# Changes to a minibinder against human tandem C2 domains nuclear protein

The target is the C2 domain of human tandem C2 domains nuclear protein.

Target sequence: DFGRLNVKLFYNSSVEQIWITVLQCRDLSWPSSYGDTPTVSIKGILTLPKPVHFKSSAKEGSNAIEFMETFVFAIKLQNLQTVRLVFKIQTQTPRKKTIGECSMSLRTLSTQEMDYSLDI

Starting binder sequence: SIYNPEALELYEKLDVLREEMKKALKKKGVHFFVVEDPNEDLRDIKVYSRFVDMANPSIVDAAKKTVDKKEYKKFRKKRLKLINKLKKLVGLN

All structures and binding outcomes here are computed predictions rather than measurements.

## V35W+P38H

Variant V35W+P38H is predicted to lower affinity sharply relative to the starting binder. Binder V35 sits in the first strand, where it hydrogen bonds backbone to backbone with target A74 and nestles against target V52, F73 and I75. P38, in the following loop, rests on target P49 and N79.

With both changed, the binder can no longer be placed reliably on the target. Tryptophan may be too bulky for a hydrophobic patch that suits valine, though losing the rigid proline could also matter. The starting binder remains the working design.

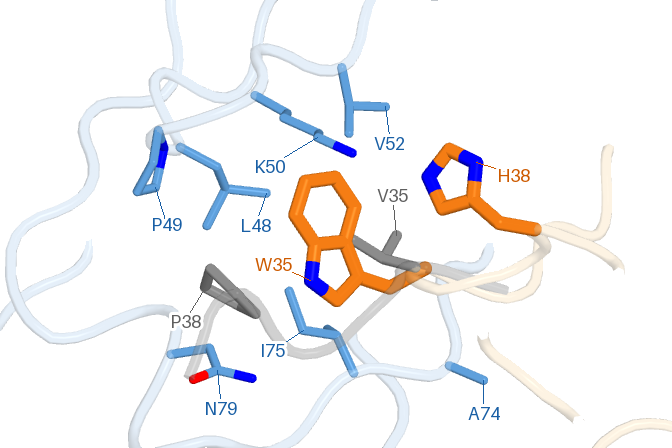
V35W+P38H near target P49, V52, A74, I75 and N79, with old side chains in gray, new ones in orange and target residues in blue. Each close-up shows one of several predicted models, with close polar atoms joined by dashes; the discussion ignores those that don't recur across predictions.

## V30N+D61W

V30N+D61W greatly weakens predicted binding and is dropped. Binder V30, in the first strand, only grazes target T70 and V72, while D61 in the second helix lies against target V15. The variant has no dependable docked arrangement, so its contacts are unknown. Asparagine is a poorer strand former than valine, and tryptophan could crowd the helix contact, but the two effects cannot be separated.

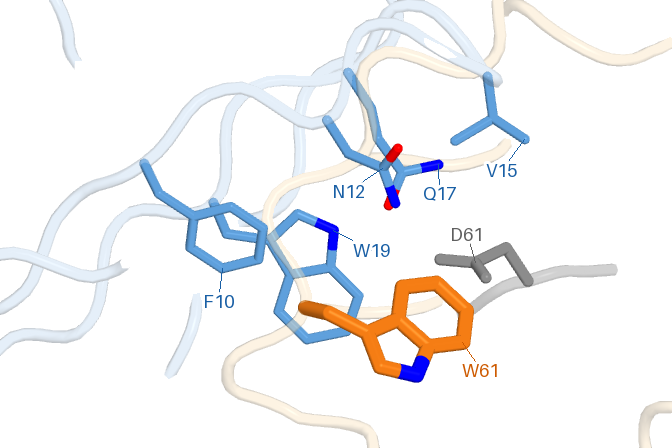
D61W, overlaid on the earlier design's pose, with target F10, N12, V15, Q17 and W19.

## V30H+F32I

The V30H+F32I variant is expected to bind far more weakly than the working design. Besides replacing the lightly engaged V30, it removes the ring of binder F32, a strand residue that leans on target V72. No convincing complex emerges. Isoleucine is still hydrophobic but may not cover the surface as a flat ring does, and the histidine could equally be responsible. Neither change is kept.

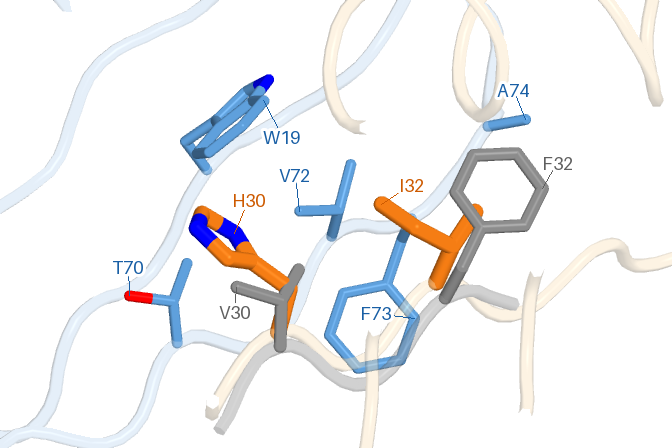
V30H+F32I, overlaid on the earlier design's pose, with target W19, T70, V72, F73 and A74.

## V34Y+V35W

The binder carrying V34Y+V35W underperforms the working design in predicted binding. In the first strand, Y34 touches target A74 just as valine does. W35 keeps the backbone bond to target A74 and the packing against V52 and I75. It also reaches target L48 and N79 and hydrogen bonds to the backbone of target K50.

However, it leaves target F73, and binder D37 loses its salt bridge to target K76. The larger side chains may gain their reach by disturbing a better fit, so extra contacts are no guarantee of improvement. Both valines stay.

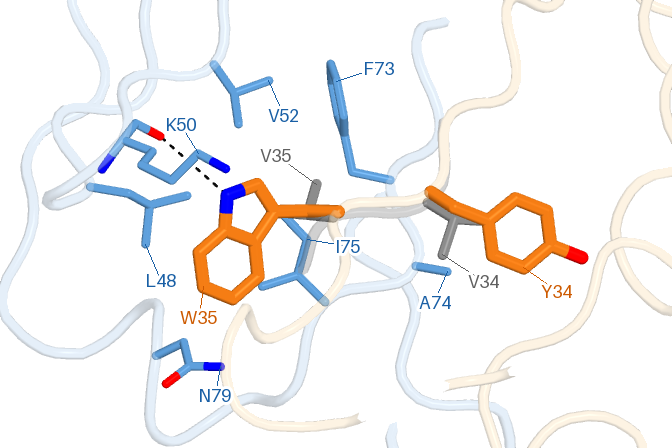
V34Y+V35W with target L48, K50, V52, F73, A74, I75 and N79.

## V34L

If V34L alone is engineered into the binder, the target is predicted to find it a looser partner. Binder V34 sits against target A74, whereas leucine hardly makes contact. Valine branches right next to the backbone, which favors a strand and probably puts its methyl groups where the small alanine can meet them. V34 is retained.

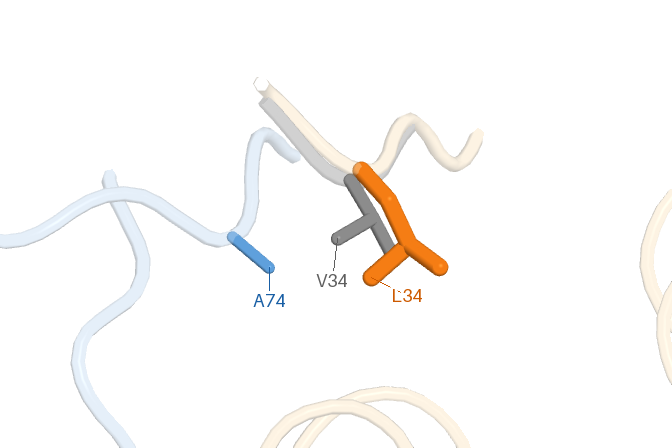
V34L beside target A74.

## V30Y+H31I

Variant V30Y+H31I is modelled as strongly affinity-lowering and is set aside. Binder H31 is central to the pairing between the binder's first strand and a target strand: its backbone hydrogen bonds with target T70 and V72, and it lies against target F71. The variant yields no trustworthy binding geometry. Isoleucine could in principle make the same backbone bonds, so the cause may be the missing ring at 31, the added bulk at 30, or both.

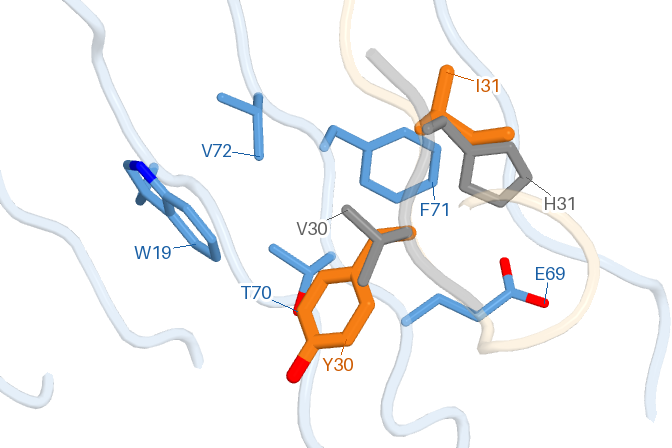
V30Y+H31I, overlaid on the earlier design's pose, with target W19, E69, T70, F71 and V72.

## G29K

G29K strengthens predicted binding to the target. Binder G29, in the loop just before the first strand, offers only a backbone hydrogen bond to target T70. Lysine preserves that bond and lays its side chain against target E69.

A long, positive side chain plausibly suits this acidic neighbor, although no salt bridge is seen. It also comes close to the like charge of target K59, which may limit the benefit. G29K enters the working design.

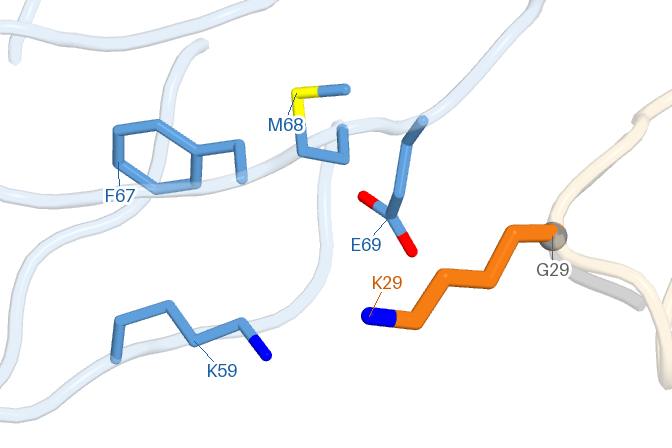
G29K with target K59, F67, M68 and E69.

## D37S

The D37S variant is expected to bind more weakly than the new working design. Binder D37, in the loop after the first strand, forms a salt bridge with target K76 and a hydrogen bond with target N79. Serine holds no lasting contact, presumably because it is shorter and uncharged. Farther away, the hydrogen bond from binder S58 to target Q17 also disappears. The change is not kept.

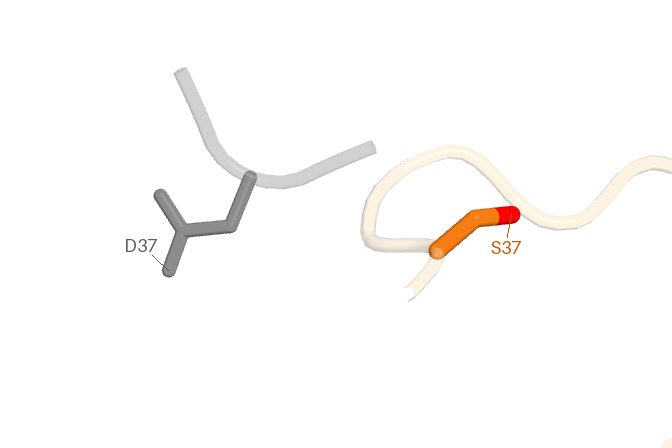
D37S, with the old binder overlaid on the new pose and no target residue near enough to draw.

## D37T

With D37T, the binder falls short of the working design in computed binding. Threonine merely brushes target N79 and does not replace the salt bridge to target K76. Binder A62 picks up contact with target W19, but S58 again loses its bond to target Q17. Two small hydroxyl residues give the same result, suggesting that aspartate's charge or geometry matters beyond simple polarity. D37 stays.

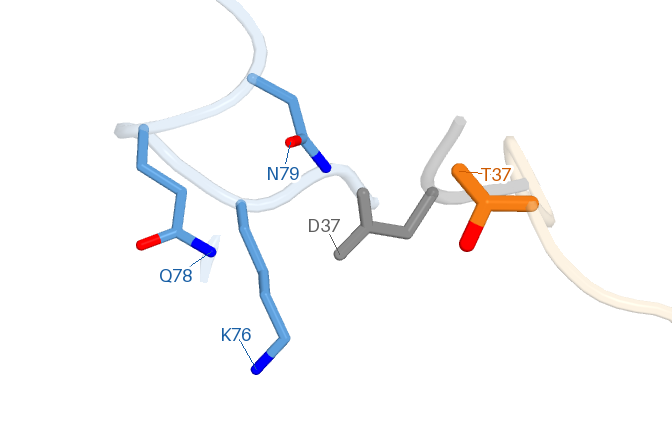
D37T with target K76, Q78 and N79.

## H31V+V35F

Build in H31V+V35F, and the target is predicted to find the binder a much looser partner. Both positions belong to the paired strand, with binder H31 against target F71 and V35 against target V52, F73 and I75. The variant has no reliable placement and is discarded.

It echoes the earlier variants that remove the ring at 31 or enlarge 35. Each of those also carries a second change, so the fault cannot be pinned on either position.

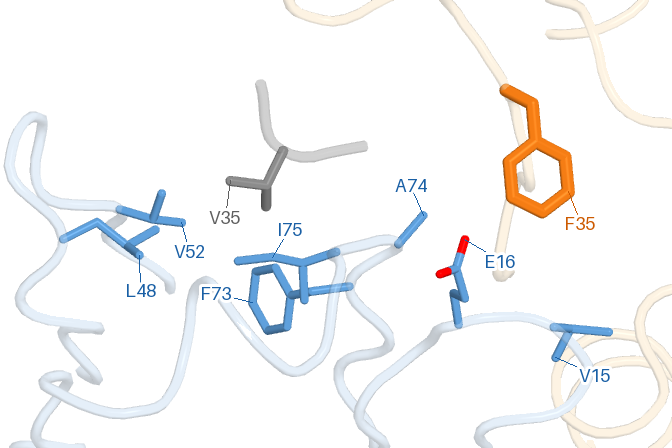
V35F, overlaid on the earlier design's pose, with target L48, V52, F73, A74 and I75.

## L8Q+K29G

Variant L8Q+K29G is computed to be affinity-lowering. Binder position 8, in the first helix, has no persistent target contact as either leucine or glutamine. Returning 29 to glycine keeps the backbone bond to target T70 but gives up the packing on target E69, while binder A62 gains contact with target W19.

The result fits a useful role for K29, although L8Q could also affect the binder's own fold. The working design keeps L8 and K29.

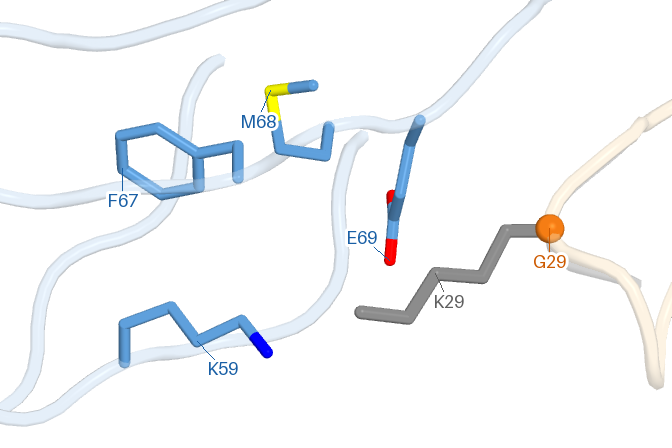
K29G with target K59, F67, M68 and E69.

## D37T+P38T

D37T+P38T severely weakens modelled binding and is not carried forward. Here binder T37 does hydrogen bond to target N79 and packs against target I75 and N79, but the salt bridge to target K76 is gone. T38 loses the proline's contact with target P49. As with D37T alone, binder A62 gains target W19 and S58 loses its bond to target Q17.

The drop is larger than for D37T alone, which suggests that proline helps, at least alongside T37, through its packing or by holding the loop in shape.

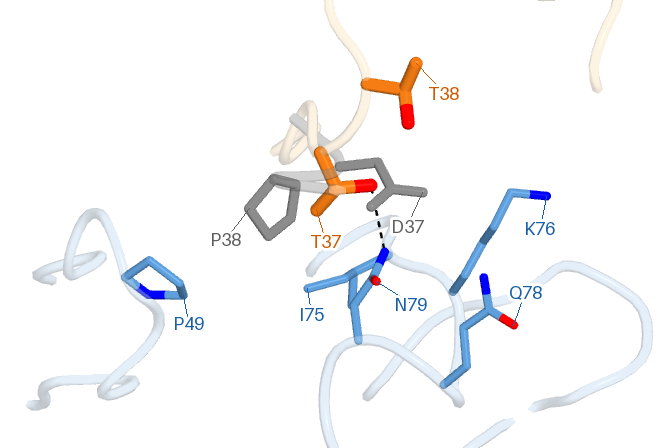
D37T+P38T with target P49, I75, K76, Q78 and N79.

## M54W+N56W

The M54W+N56W variant is expected to bind more strongly than the working design. Both positions are in the binder's second helix, and neither original residue engages the target consistently. W54 now spreads over target A74, I75 and K76 and hydrogen bonds to target E16, a combination suited to a broad ring with an NH donor. W56 finds no stable partner on the target.

Elsewhere, binder V30 settles on target T70, D61 bonds to target N12, and A62 gains contact with target W19 as K65 loses it. W54 is the likelier source of the gain, but no variant isolates it. Both changes join the working design.

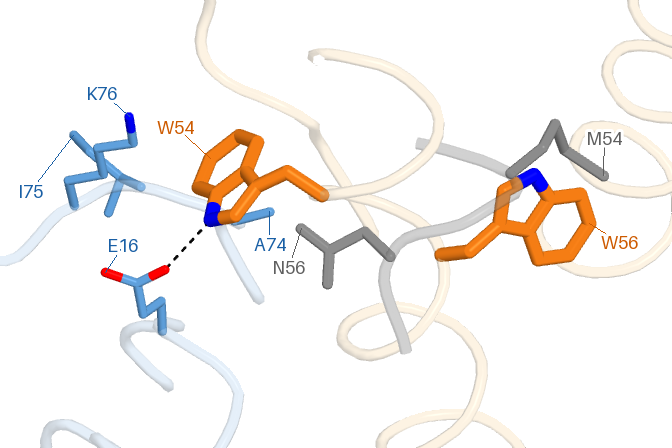
M54W+N56W, with the old binder overlaid on the new pose, beside target E16, A74, I75 and K76.

## K69E

The binder carrying K69E roughly matches the working design in predicted binding. Binder position 69 lies in the third helix and makes no sustained target contact with either charge, which probably explains the indifference. K69 stays.

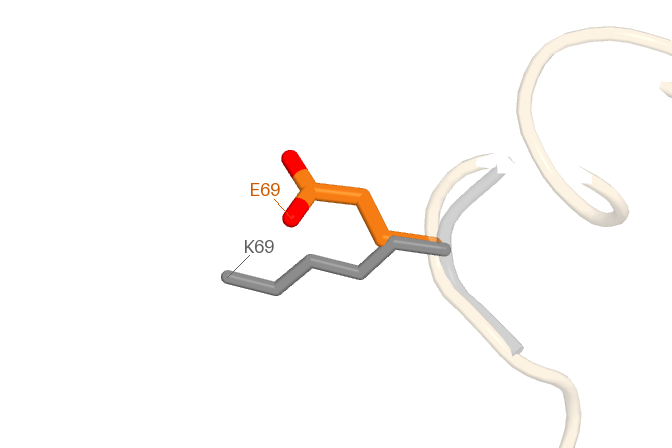
K69E in the binder, with no target residue near enough to draw.

## R50K+P57D

If R50K+P57D is introduced, the target is predicted to find the binder a tighter partner. Both changes are in the second helix. Binder position 50 has no regular target contact before or after, and D57 skims target V15 just as proline does, so the local contacts do not explain the gain.

The differences appear in the loop, where two interactions seen in the starting complex return: binder D37 hydrogen bonds to target N79, and binder E40 forms a salt bridge with target K76. An indirect adjustment of the fit is possible. Both changes are carried forward.

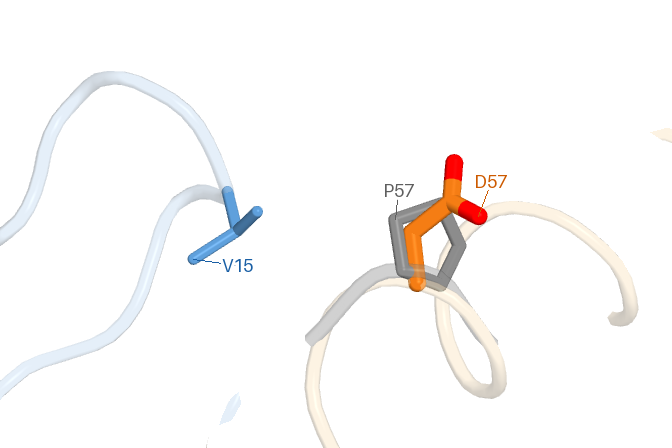
P57D beside target V15.

## K29G+K73E

Variant K29G+K73E is predicted to be roughly affinity-preserving. Glycine at binder position 29 again keeps the backbone bond to target T70, losing both the packing on target E69 and the proximity to target K59. Binder position 73, in the third helix, has no lasting target contact either way.

K29 may matter less in this background, or K73E may offset its loss; the contacts do not say which. The working design is unchanged.

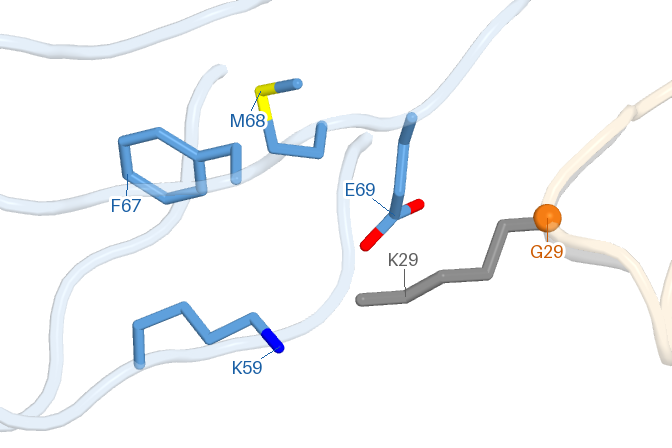
K29G with target K59, F67, M68 and E69.

## The design with G29K+R50K+M54W+N56W+P57D

The best design overall carries G29K+R50K+M54W+N56W+P57D. Its interface is modelled with confidence, and its predicted binding is far better than that of the starting binder.

Final sequence: SIYNPEALELYEKLDVLREEMKKALKKKKVHFFVVEDPNEDLRDIKVYSKFVDWAWDSIVDAAKKTVDKKEYKKFRKKRLKLINKLKKLVGLN

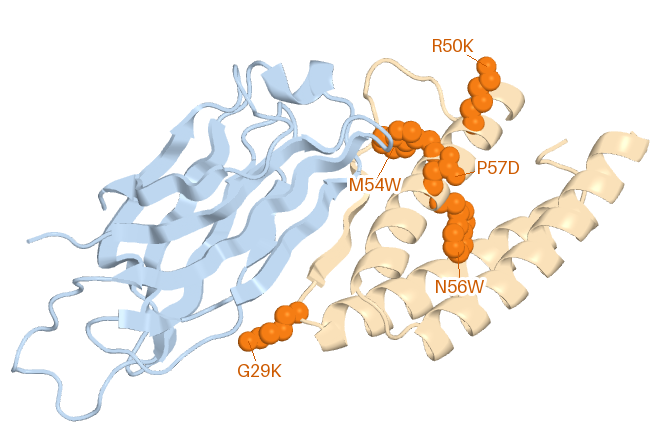
The whole final complex, with the target in pale blue, the binder in pale orange and side chains that differ from the start as orange spheres.

## What this target wants from a binder

The predictions favor a binder strand that pairs with target T70, V72 and A74 through the backbones of binder residues 29, 31, 33 and 35. In the best design, binder H31 covers target F71, F32 covers target V72, and the unvaried F33 meets target F54, F71 and F73. Compact valines follow at 34 and 35. Lysine at 29 can help beside target E69, though its benefit may depend on the rest of the sequence.

In the following loop, the predictions favor keeping acidic D37 and E40 near target N79 and K76, with proline at 38. In the second helix, they favor W54 against target E16 and A74 to K76, introduced together with W56, as well as the K50 and D57 pair. Polar S58 and D61 bond to target Q17 and N12 respectively, while A62 and K65 rest on target W19.

The predictions argue against leucine at binder position 34 and serine or threonine at 37. On the less certain evidence of paired changes, they also disfavor large aromatics at 35 or 61, replacing V30 or P38, and trading the rings at 31 and 32 for branched aliphatic side chains.